Interviewer: What is the target?

Designer: A guanylate cyclase domain-containing protein from Pseudonocardiaceae, or possibly one domain of it. Our binder is a nanobody.

Interviewer: Here is the target: MGLEPISRAVLVVDVEKSSERHDREKVELREALYQVLHSGLEAAGLPAERYRLDDLGDGVLAVVDSEVLPLLDPLLEVAVDGLARFNARRDPVSWLRLRFGVHFGLIARDAHGWVGDDVTTAFRIVNGEGVKSVLRAAARAQSVVVVSDAVYRSVVRPGYRGLRAASYRQIHDGGRQVWVRVPGYAEPPVPAEDARPPAPVAAEQAAKSISISTANGNVFAADTIGHVDARTGLGGAP

And the starting nanobody: QVQLQESGGGLVQAGGSLRLSCAASGSVTIIDQAGWYRQAPGKQREFVAISLIRASWPAGSVKGRFTISRDNAKNTVYLQMNSLEPEDTAVYYCNVNIGWDSYWGQGTQVTVSA

Predicted starting complex, target first:
Amino acid sequence: MGLEPISRAVLVVDVEKSSERHDREKVELREALYQVLHSGLEAAGLPAERYRLDDLGDGVLAVVDSEVLPLLDPLLEVAVDGLARFNARRDPVSWLRLRFGVHFGLIARDAHGWVGDDVTTAFRIVNGEGVKSVLRAAARAQSVVVVSDAVYRSVVRPGYRGLRAASYRQIHDGGRQVWVRVPGYAEPPVPAEDARPPAPVAAEQAAKSISISTANGNVFAADTIGHVDARTGLGGAP
Amino acid sequence: QVQLQESGGGLVQAGGSLRLSCAASGSVTIIDQAGWYRQAPGKQREFVAISLIRASWPAGSVKGRFTISRDNAKNTVYLQMNSLEPEDTAVYYCNVNIGWDSYWGQGTQVTVSA
């Protein structure tokens, strides 16, 4: 049993409102989720030895022996396309809608699964209420992508592979800065609770400074009302 | 230290069935992930089915016809292939992941005649 961590890319996929579906529908949706995920892994050139999948019931954790960039393109581009094809025969109220969370860091394996602070971070960003609210506000979308600040700064902001930083919006969610994109939207919609006027132009300058401080503040209580306020200054390292 | 032995391939007519087996031996602990892959002549190896500890699924092209299963007491992974079509003709490979280690079998030929 090796508890020594190794550096890996992490993708978490969760199904929106899975618990509200009938059992037979849940089986179909989970099969579709795995089909689109596996198509993305193949498109990224990732053979079976380069990834480990862990079933979460309502989603999947992928721990990937790869740089993080291939997960954003082509993996997620192909997965998003596959999701659209699956949903093309369905009414929007019945769509499979997915949240994709992307992070990287140090991951360990124990007898019960993949562990470590970076695994926990990946789960927290994909399950953040801010990210969920963005997808709920995006009535015409089938997914939302959230990346950690480290991923954004490393590969999205520089624009590797033509990744479009302008399609991402920074949000403060659960005590951390994360970046969201909604496939099919030029910019992610702003949920009604976040629609207050932004601070003056200095907000973009402050966004550059936000990435510094996550190392110690990765847990906020779920019971904190209004915790999406922009009081928290700096994002942390990855 | 872990070796995989596939068996159960062969020649079968369209519409028929085969059951492939992949027995793991050696220093086998918990198999975290097992899968079947196939490669037809001139094509790239493609995904057929995967089994995690608590979930499994086939590739879309074989959904409803192929089922992966396993017997952990025997460290053996199976692929039940029903309603076989000529397009299923390929060498079938077993993959087994134990923690970060990954093992592949040598392959077993499946040939489906019209």

Where is the site?

Designer: It spans the target's helix around Tyr34 and His38, its strand from Tyr51 to Asp55, and neighbours including Glu49, Arg109 and Trp114. Numbering is sequential along each chain, not an antibody scheme. Every structure and change in binding here is computed, not measured. Each step makes swaps in the reference, the best nanobody so far.

Interviewer: Can Gln33→Tyr, in CDR1, out-bind the starting reference?

Designer: No, it is predicted to fall far short. Gln33 hydrogen-bonds to the backbone of target Leu53, and with tyrosine no reliable complex emerges. The ring may be too bulky beside that strand.

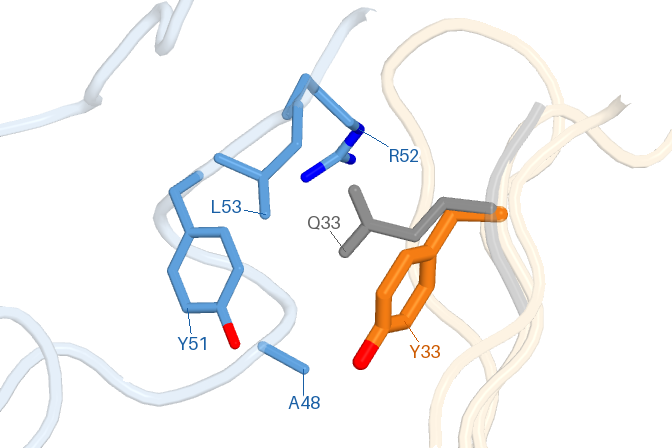
Gln33→Tyr overlaid on the reference pose near target Arg52 and Leu53, with the old side chain gray, the new orange and target residues blue. Dashes in these pictures mark polar contacts in a single prediction; a bond that most other predictions lack is treated as absent in the text.

Interviewer: Will the target be held less tightly after Pro58→Leu in CDR2 and Asn97→Tyr in CDR3?

Designer: Yes, far less tightly, by prediction. Pro58's backbone bonds to target Gln35, while Asn97 bonds to target Ala48's backbone and touches Arg52. The variant's placement is uncertain, and either swap could be responsible.

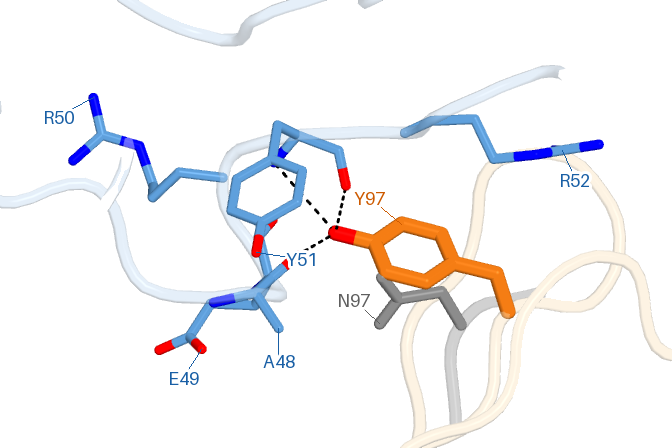
Asn97→Tyr near target Ala48 and Arg52.

Interviewer: Do Leu52→Phe and Trp57→Phe, both in CDR2, help or hurt?

Designer: They are a large predicted liability. Leu52 lies along target Leu53 to Asp55, and Trp57 against target Tyr34 and Leu53. The phenylalanines yield no dependable pose, so hydrophobic character alone seems insufficient.

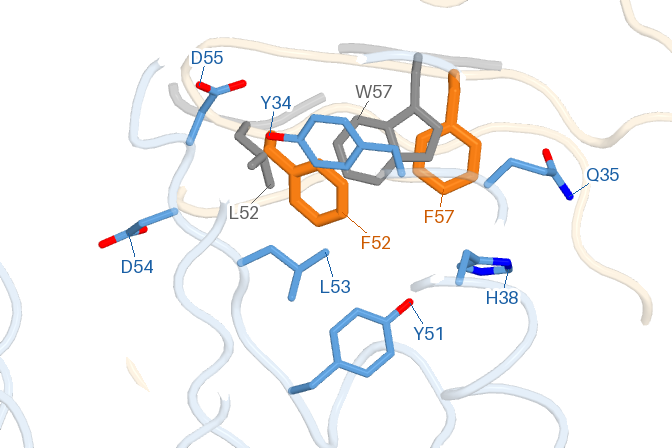
Leu52→Phe and Trp57→Phe near target Tyr34, Leu53 and Asp55.

Interviewer: Is Gly99→Pro, in CDR3, a stronger binder?

Designer: No, it is modelled as weaker, with an unresolved pose. Gly99's backbone hydrogen-bonds to target Arg52. Proline restricts the backbone and lacks an amide hydrogen, either of which might disturb that arrangement.

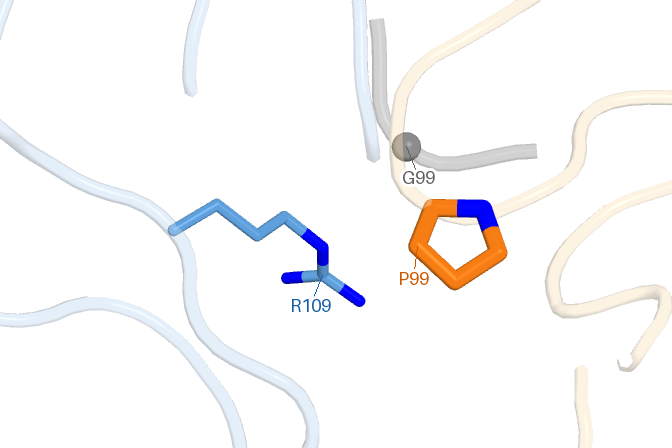
Gly99→Pro near target Arg109.

Interviewer: Is Leu52→Pro with Asn95→Asp favourable or unfavourable?

Designer: Unfavourable, the prediction says. The pair replaces the leucine lying on the target strand and adds charge at a CDR3 position that only grazes target Ala48. Without a trustworthy pose, the cause stays open.

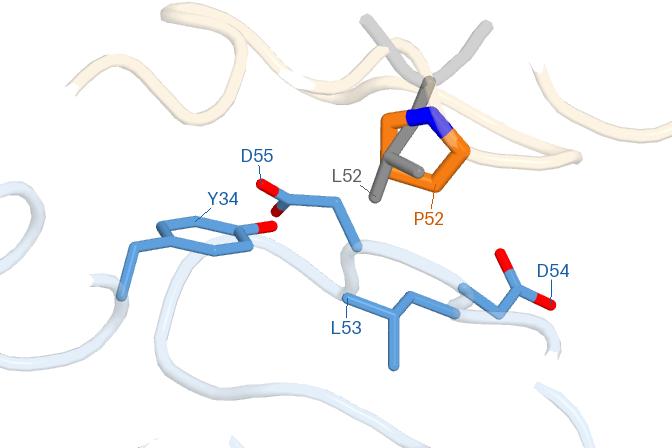
Leu52→Pro near target Leu53, Asp54 and Asp55.

Interviewer: Can Leu52→Tyr with Pro58→Tyr beat the reference?

Designer: Yes, it is predicted to, and becomes the reference. Tyr52 nestles among target Tyr34, His38, Tyr51 and Leu53, hydrogen-bonding to His38 and Tyr51. Tyr58 gives up proline's bond to target Gln35 and finds no lasting partner.

The pose shifts too: binder Arg54 gains a salt bridge to target Asp54, while framework Tyr37 and Phe47 lose contacts. Tyr52's ring and hydroxyl plausibly suit this partly polar patch, but the gain belongs to the pair.

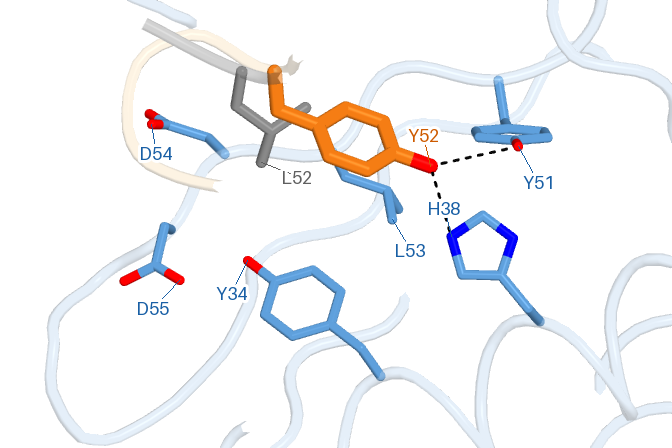
Leu52→Tyr near target Tyr34, His38, Tyr51 and Leu53.

Interviewer: Does the grip loosen after Ala55→Phe in CDR2 and Gly99→Asp?

Designer: Yes, greatly, as computed. Ala55 touches target Tyr34, and phenylalanine reaches Glu31 as well. Asp99 keeps the backbone bond to target Arg52, which binder Asp32 now also pairs with. Binder Arg54 loses its salt bridge, but these contacts don't clearly explain so large a drop.

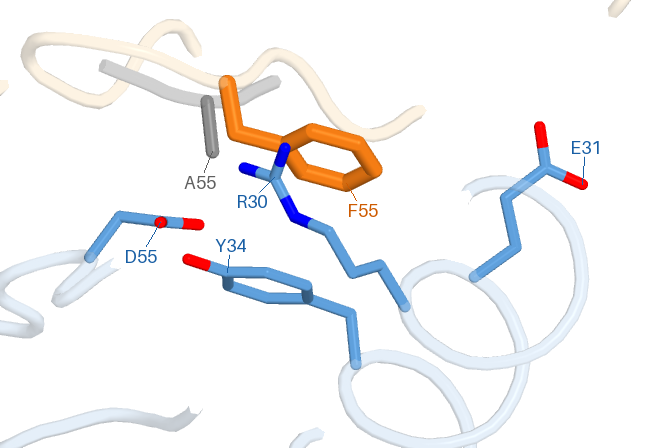
Ala55→Phe near target Glu31 and Tyr34.

Interviewer: Are Tyr52→Phe and Trp57→His an improvement or a liability?

Designer: A severe predicted liability, with no convincing pose. Phenylalanine lacks Tyr52's hydrogen-bonding hydroxyl, and histidine offers less surface than Trp57, which now covers target Tyr34, Gln35 and His38. Either loss could matter.

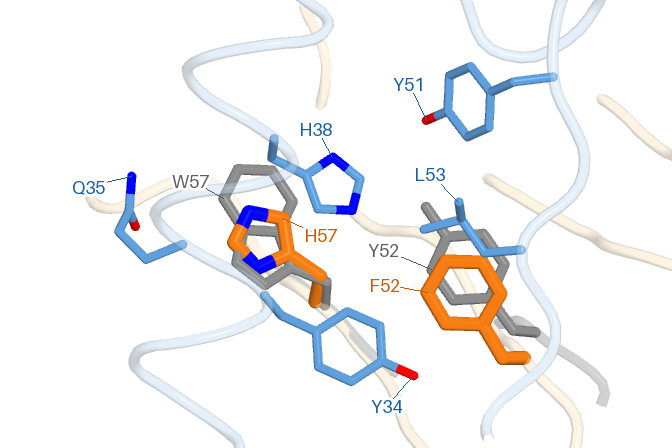
Tyr52→Phe and Trp57→His overlaid on the reference pose near target Tyr34, His38 and Tyr51.

Interviewer: Does Asp32→Ser, in CDR1, bind more strongly?

Designer: No, it is expected to be much weaker. Asp32 forms a salt bridge with target Arg109, whereas short, neutral serine only brushes it. Binder Arg54's bridge disappears too, suggesting the aspartate supports more than its own pairing.

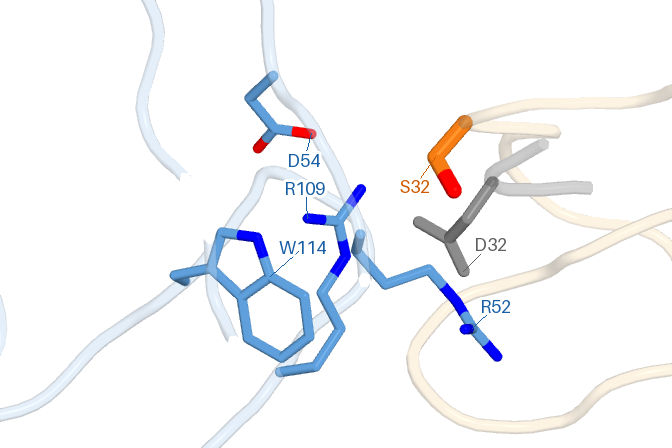
Asp32→Ser near target Arg52, Asp54 and Arg109.

Interviewer: Which way does Asp101→Tyr, in CDR3, move binding?

Designer: Favourably, in the prediction, so it is carried forward. Asp101 has only a marginal contact with target Arg52 in this reference, while Tyr101 bonds to it through its backbone. The ring has no clear partner, so the benefit may come from loop positioning or from removing the charge.

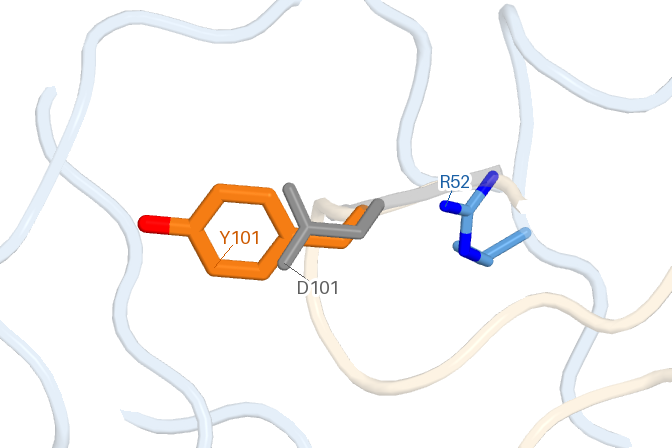
Asp101→Tyr near target Arg52.

Interviewer: Can Tyr58→Ser with Ser102→Asn, in CDR3, outdo that reference?

Designer: Yes, by prediction, and both swaps stay. Neither residue at binder position 58 holds a steady contact. Ser102 simply rests against target Glu49; asparagine keeps that contact and hydrogen-bonds to Glu49's backbone and to target Arg52. Binder Tyr37 also gains a bond to target Ala48's backbone. Asparagine's amide, both donor and acceptor, is a plausible contributor, though it is never tested alone.

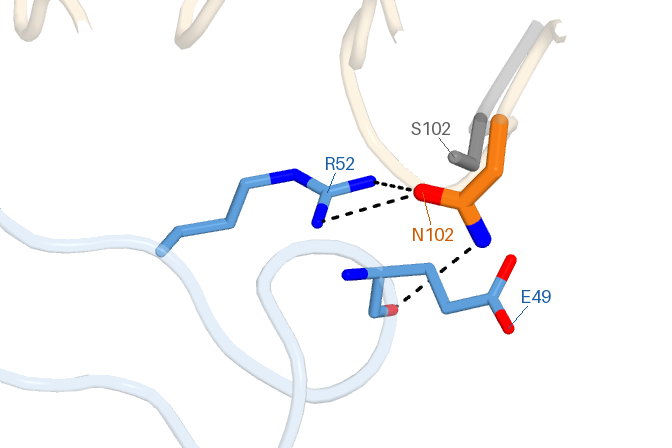
Ser102→Asn near target Glu49 and Arg52.

Interviewer: Is binding looser after Trp57→Phe and Asn102→Phe?

Designer: Yes, it is modelled as far looser, with no settled placement. Trp57 spans the target helix from Glu31 to His38. Phenylalanine is smaller, and at position 102 it cannot make asparagine's side-chain hydrogen bonds. The effects can't be separated.

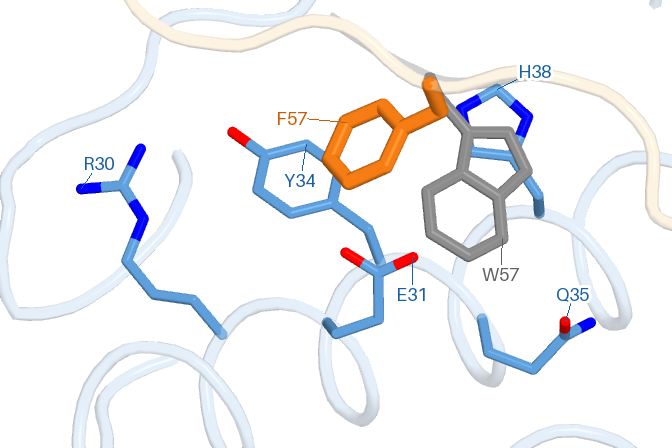
Trp57→Phe overlaid on the reference pose near target Glu31, Tyr34, Gln35 and His38.

Interviewer: Do Tyr52→Leu and Trp57→Tyr improve binding or cost it?

Designer: The predicted cost is large. Leu52 still touches target Tyr34 and Leu53 but loses the bonds to His38 and Tyr51. Tyr57 keeps target Tyr34 and His38 but lets go of Glu31 and Gln35. Binder Gln33 and Tyr37 also lose their bonds to target Ala48.

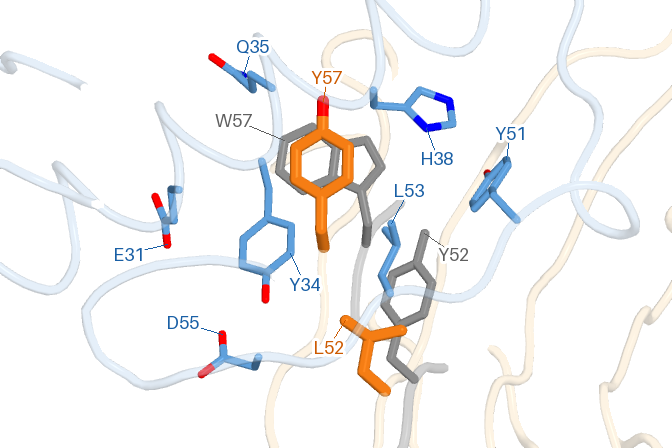
Tyr52→Leu and Trp57→Tyr near target Glu31, Tyr34, His38 and Tyr51.

Interviewer: Is the variant with Ile30→Arg in CDR1 and Ile50→Leu in CDR2 stronger?

Designer: No, it is computed to be far weaker, and its pose is unreliable. Ile30 sits against target Ala111, while Ile50 lightly meets target His38, Ala48 and Tyr51. Arginine may be ill suited to a small nonpolar contact, but leucine's different branching could also matter.

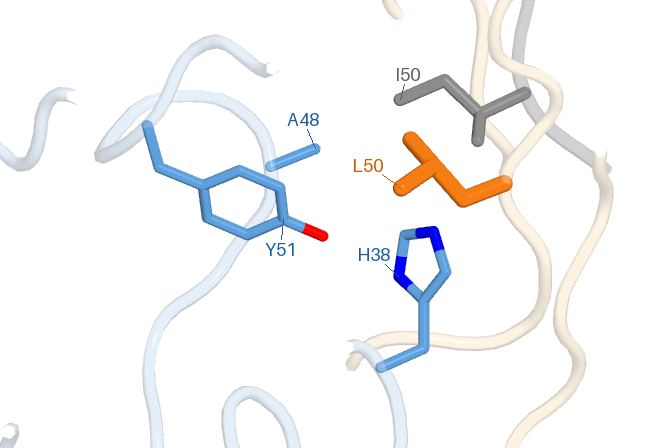
Ile50→Leu near target His38, Ala48 and Tyr51.

Interviewer: Is Tyr52→Leu alone favourable or unfavourable?

Designer: Strongly unfavourable, as predicted, with no credible pose. Leucine serves in the starting design, but it cannot supply tyrosine's bonds to target His38 and Tyr51, on which the shifted interface appears to depend.

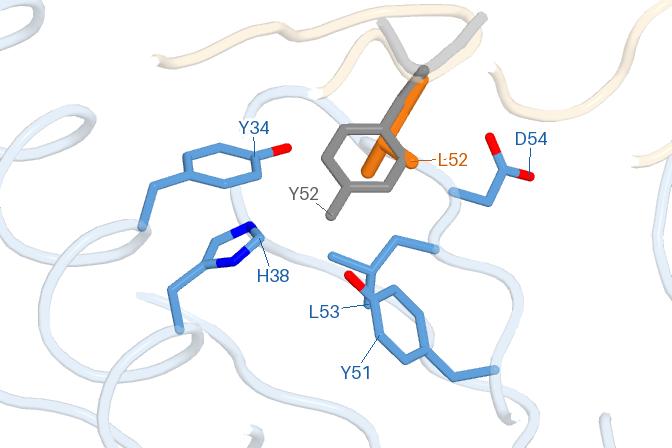
Tyr52→Leu overlaid on the reference pose near target His38 and Tyr51.

Interviewer: Can Trp57→Tyr alone out-bind the reference?

Designer: No, it is predicted to fall far short. Tyrosine keeps target Gln35 and His38 and bonds to Ser39, but leaves Glu31 and Tyr34. The pose shifts, bringing binder Arg54 near the like-charged target Arg30, and binder Trp100 loses target Ile6. Tryptophan's broader ring probably helps hold the nanobody in position.

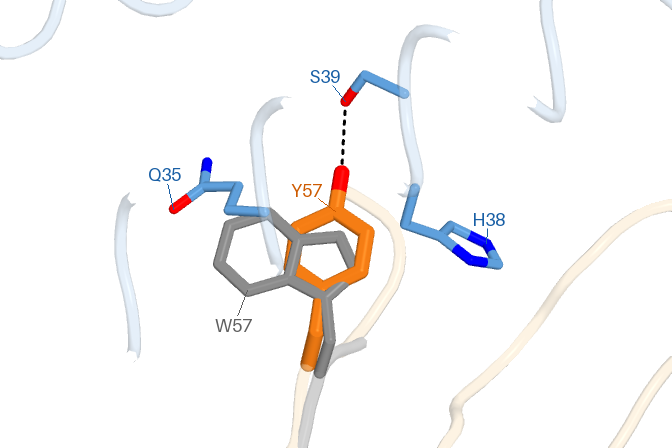
Trp57→Tyr near target Gln35, His38 and Ser39, with the old binder overlaid on the new pose.

Interviewer: Which design is best overall?

Designer: The one carrying Leu52→Tyr, Pro58→Ser, Asp101→Tyr and Ser102→Asn. It is predicted to bind far better than the start, with a confidently modelled interface.

Its sequence is: QVQLQESGGGLVQAGGSLRLSCAASGSVTIIDQAGWYRQAPGKQREFVAISYIRASWSAGSVKGRFTISRDNAKNTVYLQMNSLEPEDTAVYYCNVNIGWYNYWGQGTQVTVSA

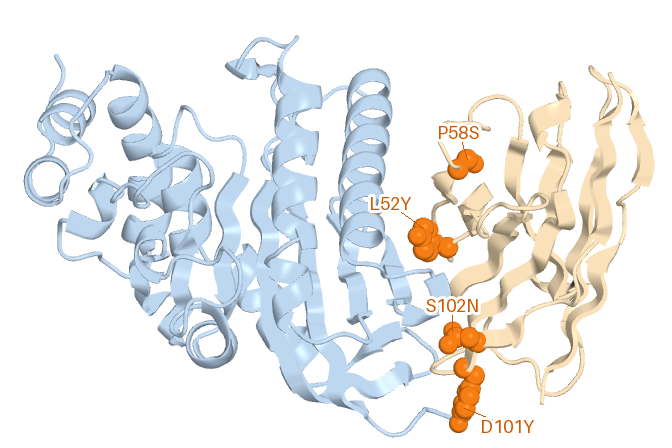
The final complex, with the target pale blue, the binder pale orange and side chains differing from the start as orange spheres.

Interviewer: What does this target want from a binder?

Designer: The predictions favour tyrosine at binder position 52, bonding to target His38 and Tyr51, and tryptophan at 57, covering the helix. In CDR1 they favour acidic Asp32 opposite target Arg109 and slender, polar Gln33 against the strand's backbone.

In CDR3, they favour Gly99 and Tyr101 offering backbone bonds to target Arg52, and probably asparagine at 102 linking target Glu49 and Arg52. Binder Trp100 covers a largely hydrophobic patch including target Ile6, Val63 and Trp114, though no swap tests it. Binder position 58 needs no steady contact.

The predictions argue against smaller rings at binder position 57, returning to leucine at 52, serine at 32, tyrosine at 33 and proline at 99.